Target, a eukaryotic Sm domain-containing protein: MSTASIPYAGSKISLISKSDIRYVGTLHSINQQDSTVSLEQVRSYGTEGRKKNKSEEISGTDQIYEYIVFRGSDIKDLQVCEAPQRPQVQVPKDPAILGVNIL

Starting nanobody: QVQLVETGGGLVQPGGSLRLSCTASGFTFTTLVSYWVRQAPGKGLEWLSGITSRGTPLSYARSVKGRFTISRDNAKNTLYLQMNSLQPDDTAVYFCVKLAIDLETLEPFEYWGQGTQVTVSS

Folding the sequences together gives this model.
Amino acid sequence: MSTASIPYAGSKISLISKSDIRYVGTLHSINQQDSTVSLEQVRSYGTEGRKKNKSEEISGTDQIYEYIVFRGSDIKDLQVCEAPQRPQVQVPKDPAILGVNIL
Amino acid sequence: QVQLVETGGGLVQPGGSLRLSCTASGFTFTTLVSYWVRQAPGKGLEWLSGITSRGTPLSYARSVKGRFTISRDNAKNTLYLQMNSLQPDDTAVYFCVKLAIDLETLEPFEYWGQGTQVTVSS
């Protein structure tokens, strides 16, 4: 069985860090060499009551961050909320074409 | 040991319905997307539809749109494919596939079940 290289760049991701902060953004990339996940257009929703000590709660913000890089080991939860619809692309009938990458 | 097991295949008459189930066990990685693929005799693999980990269905292959419905039950760790208005061209082995990731290493994994046979014939 083949392994997938990049599951769904462009997907809307909801991510909770080990600091209990939830971020929502668009998946830009996953870097296995660096063990990082990059999101674009990210909004922080803060801790949303996940902290046991109320004084440690962090409020969400309306600010949109252009991108944030997360270390995979610092992620508690990752969910795919939406994924891009992939159009069906008809491969041209040309014998010079050996393959087409359809994203 | 990760294992995906498809059930619910069998012989059905044209116009009939079947519901396929896929149950995962031993699965400790974070699932990103689950999907169904089929392979008709003598043909290649055909991606049918997928569903996100939040339960949002993706698009459907044109050949099954309007007749098949993907769904999941997270409490049972089970993926479903409801197949209605089955026709002889739907005869195939149907595979459950999970695309997952290890959050510590970010290594992706694509796991396949062994498949379940669906035969649509009079």

At the starting site, the binder's CDR1 loop touches target Y8 and V80, CDR2 hydrogen-bonds along the target strand from Q79 to C81, and CDR3 rests on a patch that includes target I30, V37 and I75. Numbering runs sequentially along each chain and follows no antibody scheme. All structures and outcomes here are computed rather than measured.

## Trial 1: positions 103 and 108

Would a binder with L to H at position 103 and P to N at position 108 be preferred over the start? No, the start is predicted to bind better. Binder L103 rests on target I75 and L78, while binder P108 only grazes target Q32. The variant cannot be placed reliably. Losing the leucine's nonpolar contact is a plausible cause, though the edits are not separated.

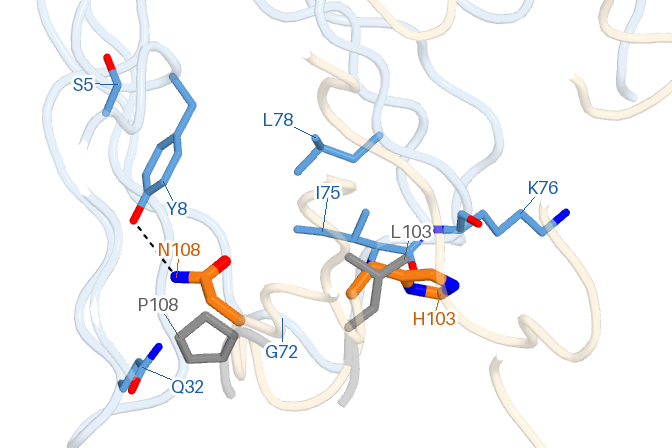
Edits L103H and P108N near target Q32, I75 and L78, with old side chains gray, new ones orange and target residues blue. Each close-up shows one of several predicted models, with close polar atoms joined by dashes; some don't hold up in repeat predictions, and the text doesn't count them.

## Trial 2: position 106

Does L to Q at position 106 make a worse binder than the start? Yes, it is predicted to be far worse. The leucine lies against target I30, S35, T36, V37 and G72, and glutamine leaves no dependable binding arrangement. A polar amide probably suits this patch poorly.

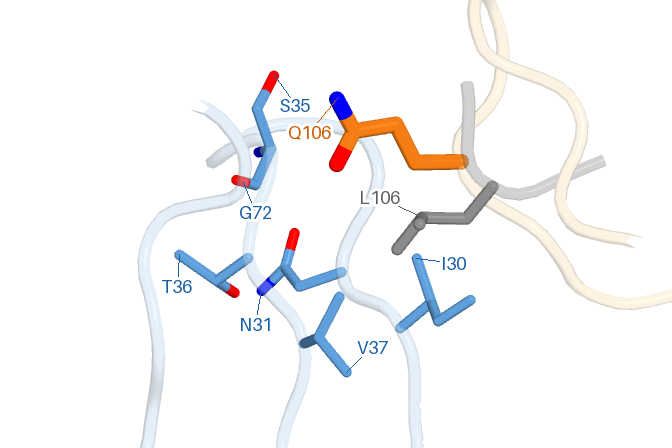
Edit L106Q beside target I30, S35, T36 and V37.

## Trial 3: positions 33 and 99

Should V to E at position 33 with L to R at position 99 be avoided? Not necessarily; the pair is predicted to be neutral. Both old residues touch target Y8, whereas their charged replacements only skim other residues. New contacts, binder T52 with target C81 and binder P108 with target S5, may compensate. The start is retained.

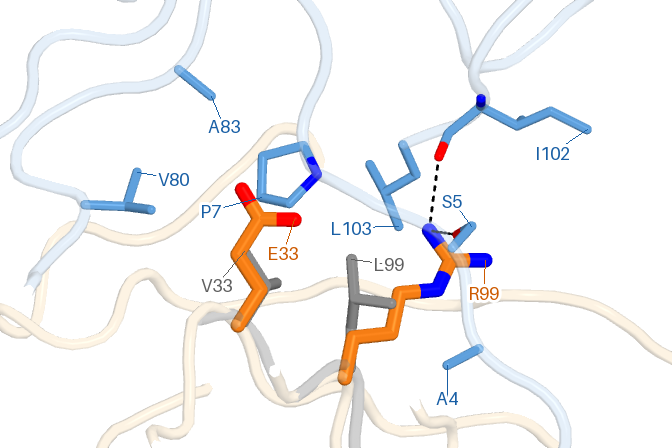
Edits V33E and L99R near target S5, V80, A83 and I102.

## Trial 4: positions 53 and 59

Would S to I at position 53 with S to H at position 59 be preferred? No, the start binds better in the prediction. Binder S53 hydrogen-bonds to the backbone of target V80, and binder S59 to target Q85. The variant's placement is uncertain, and losing either small hydroxyl side chain could be responsible.

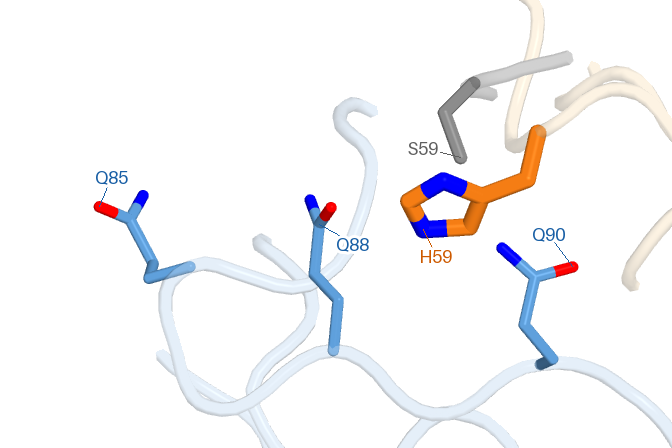
Edit S59H near target Q85, Q88 and Q90.

## Trial 5: positions 54 and 110

Is the variant with R to A at position 54 and E to A at position 110 worse than the start? No, it is predicted to be better, and becomes the best design so far. Binder A54 gives up arginine's contacts with target Q79 but keeps its backbone hydrogen bond to target V80. Where binder E110 brushed target A4, the alanine pairs its backbone with target V100.

The binder also shifts, bringing its Y35 against target Y8 and R86. Trimming long charged side chains may allow this fit, but neither edit can be credited alone.

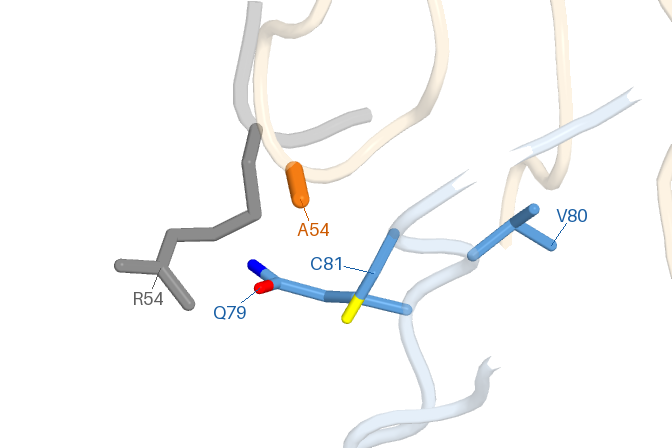
Edit R54A beside target Q79, V80 and C81, with the old binder overlaid on the new pose.

## Trial 6: position 54

Should A to G at position 54 be avoided? Yes, predicted binding drops. The backbone bond to target V80 survives, but alanine's contact with target C81 goes. The missing methyl group, or glycine's extra flexibility, may account for the loss.

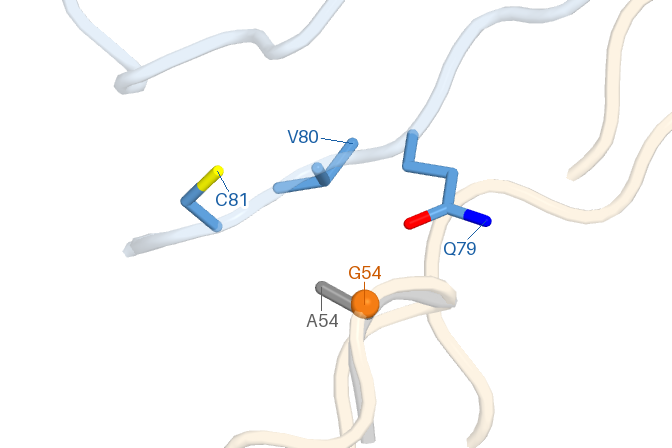
Edit A54G beside target Q79, V80 and C81.

## Trial 7: position 109

Would F to I at position 109 be preferred over the best design so far? No, phenylalanine is predicted to bind better. Its ring lies on target V100 and N101, whereas isoleucine meets target G99 instead. A broad, flat side chain seems to cover this strand more effectively.

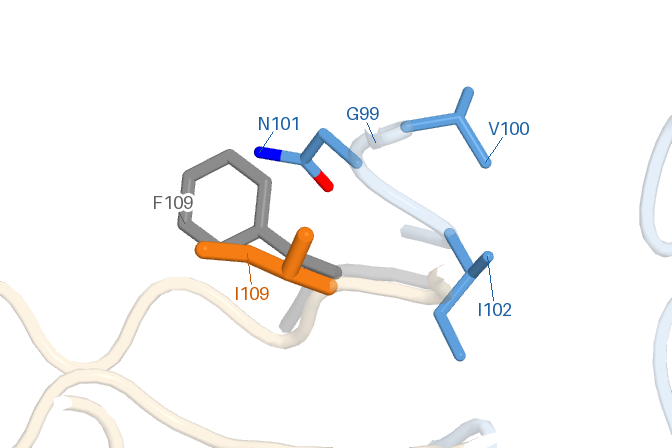
Edit F109I beside target G99, V100 and N101.

## Trial 8: positions 32 and 33

Is binding worse with L to I at position 32 and V to W at position 33? Yes, it is computed to be far worse. Both original residues nestle against target Y8 and V80, and the variant has no trustworthy placement. Tryptophan may be too bulky, or isoleucine's branching may fit badly.

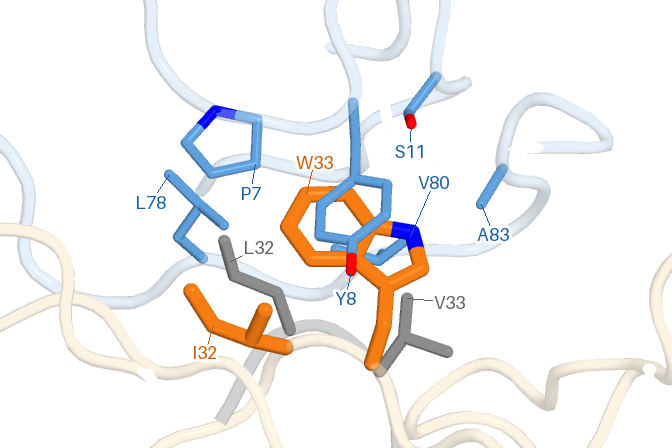
Edits L32I and V33W near target Y8, L78 and V80.

## Trial 9: positions 32 and 35

Should L to K at position 32 with Y to K at position 35 be avoided? Yes, predicted binding drops sharply. Binder L32 touches target Y8 and V80, while binder Y35 hydrogen-bonds to target Y8 and leans on target R86 and P87. No convincing complex emerges with the lysines, perhaps because burying their charges is costly.

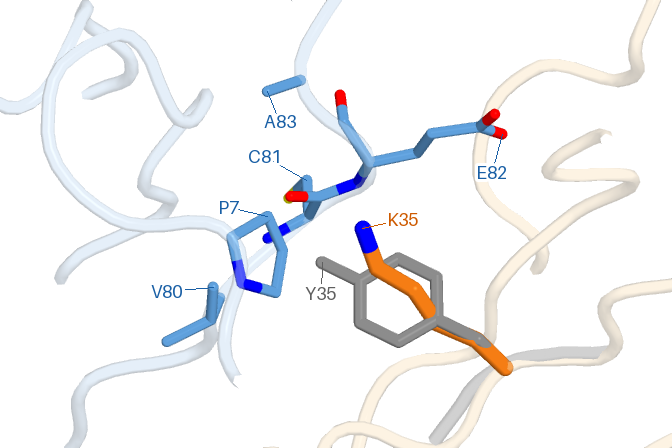
Edit Y35K with target P7, V80 and E82, the old binder overlaid on the new pose.

## Trial 10: positions 32 and 109

Would L to Y at position 32 with F to T at position 109 be preferred? No, the best design so far is predicted to bind far better. Tyrosine may crowd the leucine's place by target Y8 and V80, while threonine removes the ring covering target V100 and N101. The variant's own contacts are too uncertain to say which matters more.

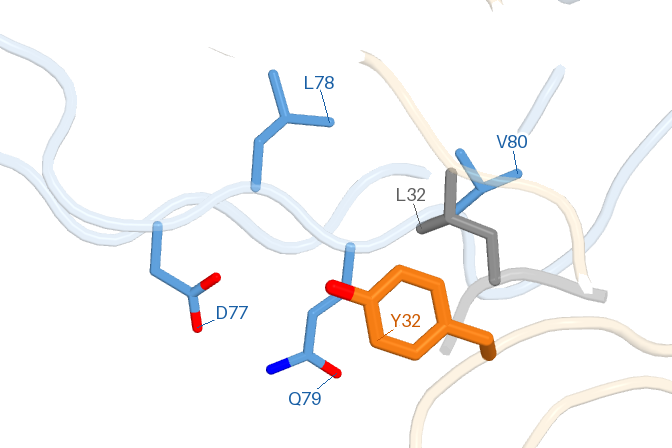
Edit L32Y near target L78, Q79 and V80, with the old binder overlaid on the new pose.

## Trial 11: positions 106 and 108

Is the variant with L to M at position 106 and P to L at position 108 a worse binder? No, it is predicted to be better, and both edits are carried forward. Methionine keeps the old leucine's contacts around target I30 and V37. Binder L108 retains proline's contacts with target P7, I102 and L103 and also reaches target I30, while binder E107 gains a hydrogen bond to target N101. Fuller nonpolar packing may explain the gain, though each edit's share is unknown.

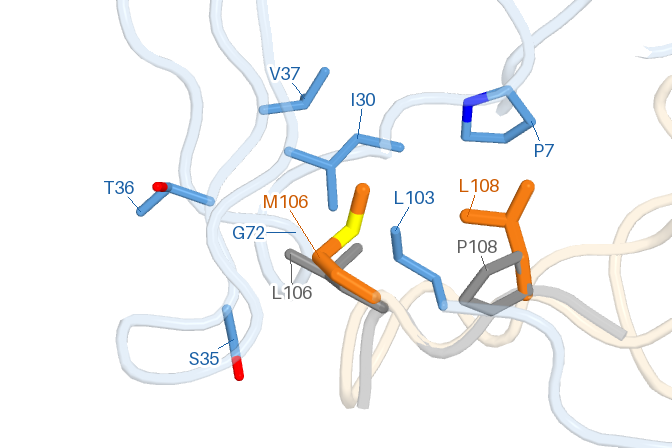
Edits L106M and P108L among target P7, I30, V37 and L103.

## Trial 12: position 99

Should L to D at position 99 be avoided? No, it boosts predicted binding and joins the best design so far. Leucine touches target Y8, P87 and I102. Aspartate lets go of the proline, keeps the others and adds a hydrogen bond to target Y8, which plausibly pays for a charged group here. The surroundings change too: binder Y35 loses its own bond to that tyrosine, and binder V37 and L45 settle against target V89.

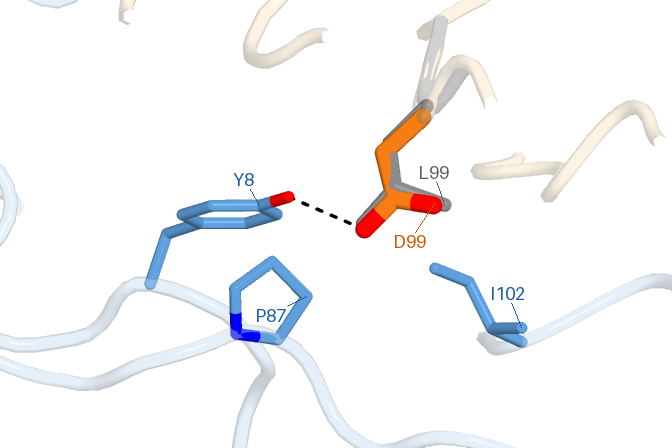
Edit L99D beside target Y8, P87 and I102.

## Trial 13: position 106

Would M to N at position 106 be preferred? No, methionine is predicted to bind far better. It spans target I30, S35, T36 and V37, whereas the asparagine variant cannot be positioned with confidence. Together with the glutamine trial, this suggests that the patch needs a nonpolar side chain.

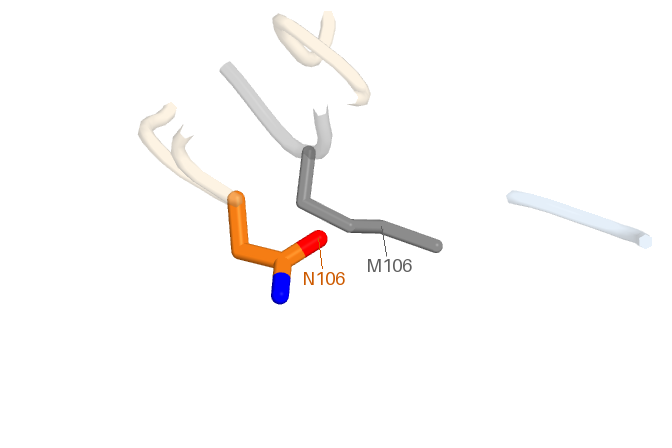
Edit M106N, with the old binder overlaid on the new pose.

## Trial 14: position 59

Is binding worse with S to K at position 59? No, it is predicted to be equivalent. Neither residue holds a steady contact with the target in the current arrangement, which probably explains the tolerance. Serine stays.

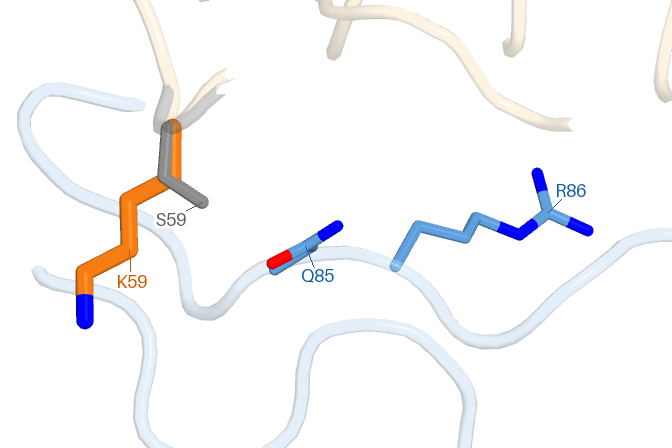
Edit S59K near target Q85 and R86.

## Trial 15: positions 103 and 107

Should L to P at position 103 with E to A at position 107 be avoided? Yes, modelled binding drops. Binder L103 rests on target I75, but proline only skims target G72 and S73. Binder position 107 touches the target lightly either way, so the proline is the likelier cause, although it is not tested alone.

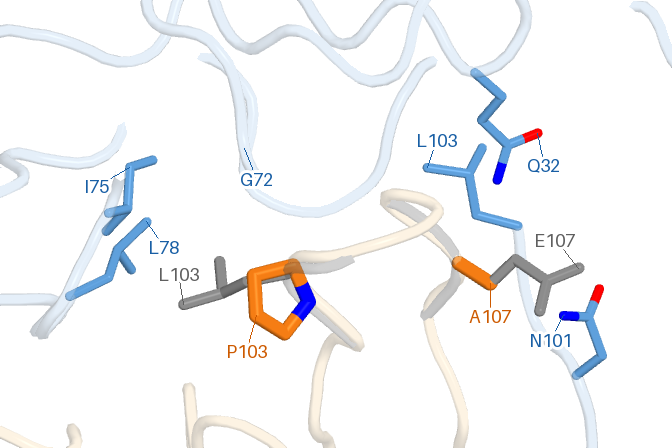
Edits L103P and E107A near target Q32, G72, I75 and N101.

## Trial 16: positions 108 and 109

Would L to R at position 108 with F to L at position 109 be preferred? No, the best design so far is expected to bind far better. Binder L108 touches target P7 and Y8 and pairs its backbone with target I102 and L103; arginine keeps only the proline contact. Leucine at binder position 109 loses the ring's hold on target V100 and N101. Together, the edits appear to peel CDR3 away from this strand.

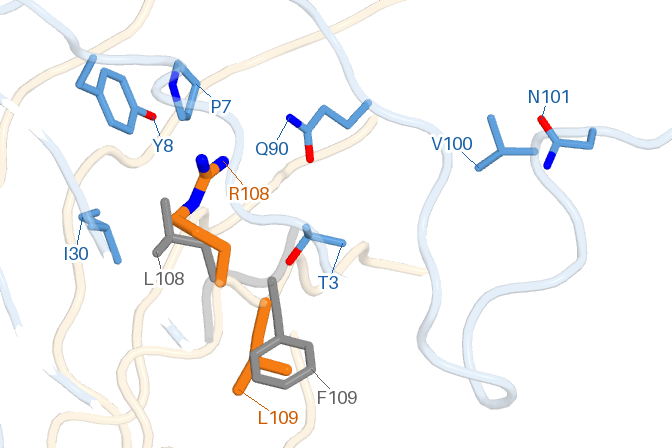
Edits L108R and F109L near target P7, Y8, V100 and N101.

## Trial 17: position 110

Does A to I at position 110 make a worse binder? Yes, predicted binding is weaker. Alanine's backbone bond to target V100 gives way to a glancing contact, and the binder shifts, losing contacts with target P87 and V89. The branched side chain may keep the backbones apart, a cost that new bonds to target Q85 apparently cannot offset.

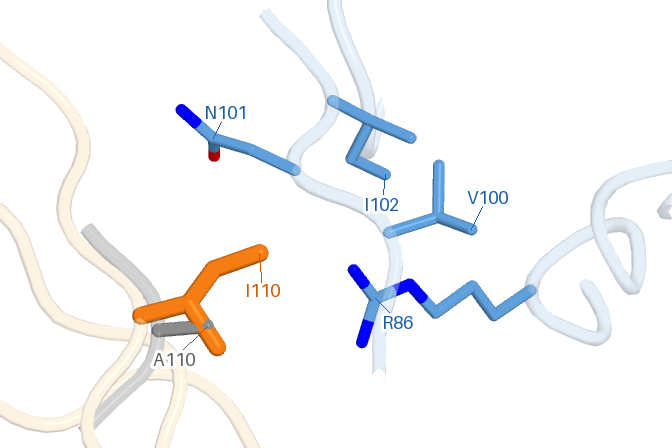
Edit A110I near target V100, N101 and I102, with the old binder overlaid on the new pose.

## Trial 18: positions 101 and 111

Should I to F at position 101 with Y to R at position 111 be avoided? Yes, computed binding falls steeply. Phenylalanine presses on target I30 and V37, where isoleucine only brushed the former, but arginine loses tyrosine's contact with target G99. Binder V37 and L45 also leave target V89. These losses may outweigh the added packing, though either edit could contribute.

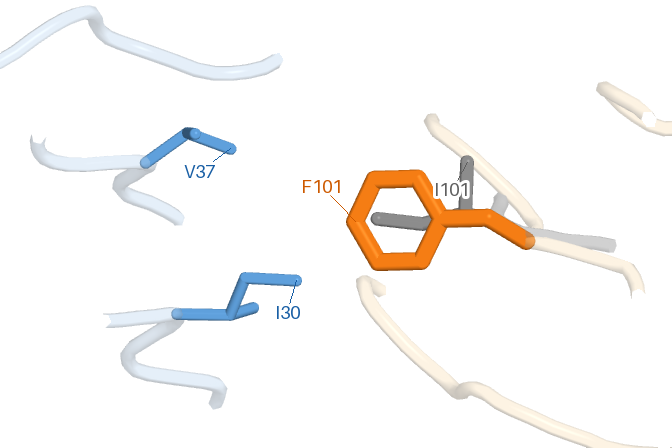
Edit I101F beside target I30 and V37.

## Trial 19: positions 102 and 105

Would D to R at position 102 with T to S at position 105 be preferred over the best design so far? No; neither design is predicted to bind better, and the edits are not kept. Binder position 102 has no lasting target contact with either charge, and position 105 only grazes target S35 before and after. Both seem peripheral.

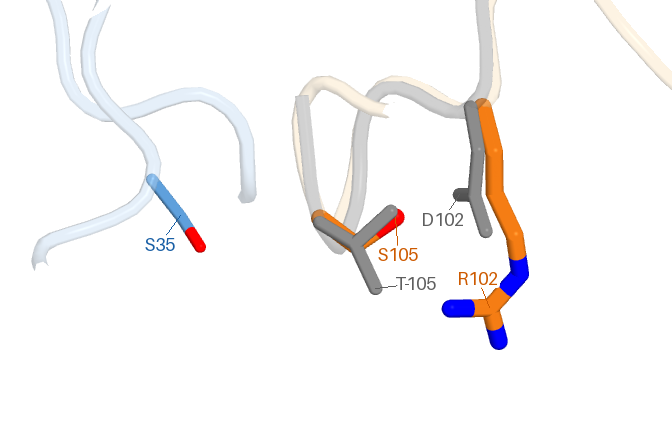
Edits D102R and T105S with target S35.

## What the target wants

The overall best comes from trial 12 and is predicted to bind far better than the start. It carries R to A at position 54, L to D at position 99, L to M at position 106, P to L at position 108 and E to A at position 110.

Its sequence: QVQLVETGGGLVQPGGSLRLSCTASGFTFTTLVSYWVRQAPGKGLEWLSGITSAGTPLSYARSVKGRFTISRDNAKNTLYLQMNSLQPDDTAVYFCVKDAIDLETMELFAYWGQGTQVTVSS

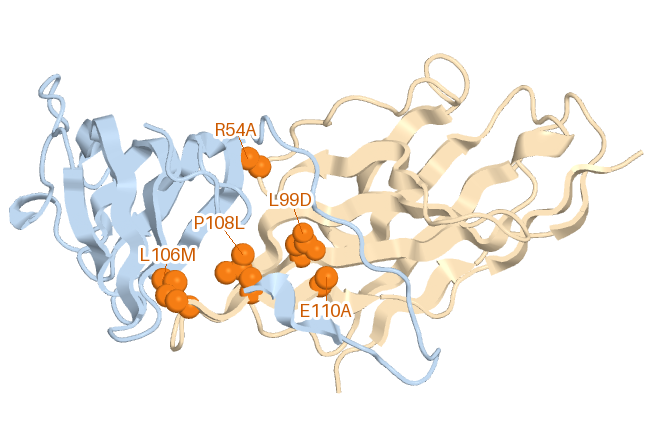
The whole final complex, with the target pale blue, the binder pale orange and side chains that differ from the start as orange spheres.

The predictions favor a CDR3 that combines nonpolar packing with backbone pairing. Binder position 106 suits methionine or leucine against target I30 and V37, and fares badly with polar amides. Along the target strand from G99 to L103, the favored binder residues are leucine at 108, an aromatic ring at 109 and a small alanine at 110. Binder L103 and Y111 also look worth keeping, though that evidence comes from paired edits.

Around target Y8 and V80, the predictions favor modest nonpolar side chains at binder positions 32 and 33, with a hydrogen-bonding aspartate at 99. CDR2 holds the backbone of target V80 and C81 through binder T52, S53, A54 and T56, while binder framework residues V37, L45, W47 and W112 gather around target V89.

Binder positions 59, 102 and 105 tolerate the edits tried once this interface is in place. The predictions argue against glycine at 54 and isoleucine at 109 or 110 and, less directly, against extra bulk at 32 and 33, proline at 103, and positive charge at 32, 35, 108 or 111.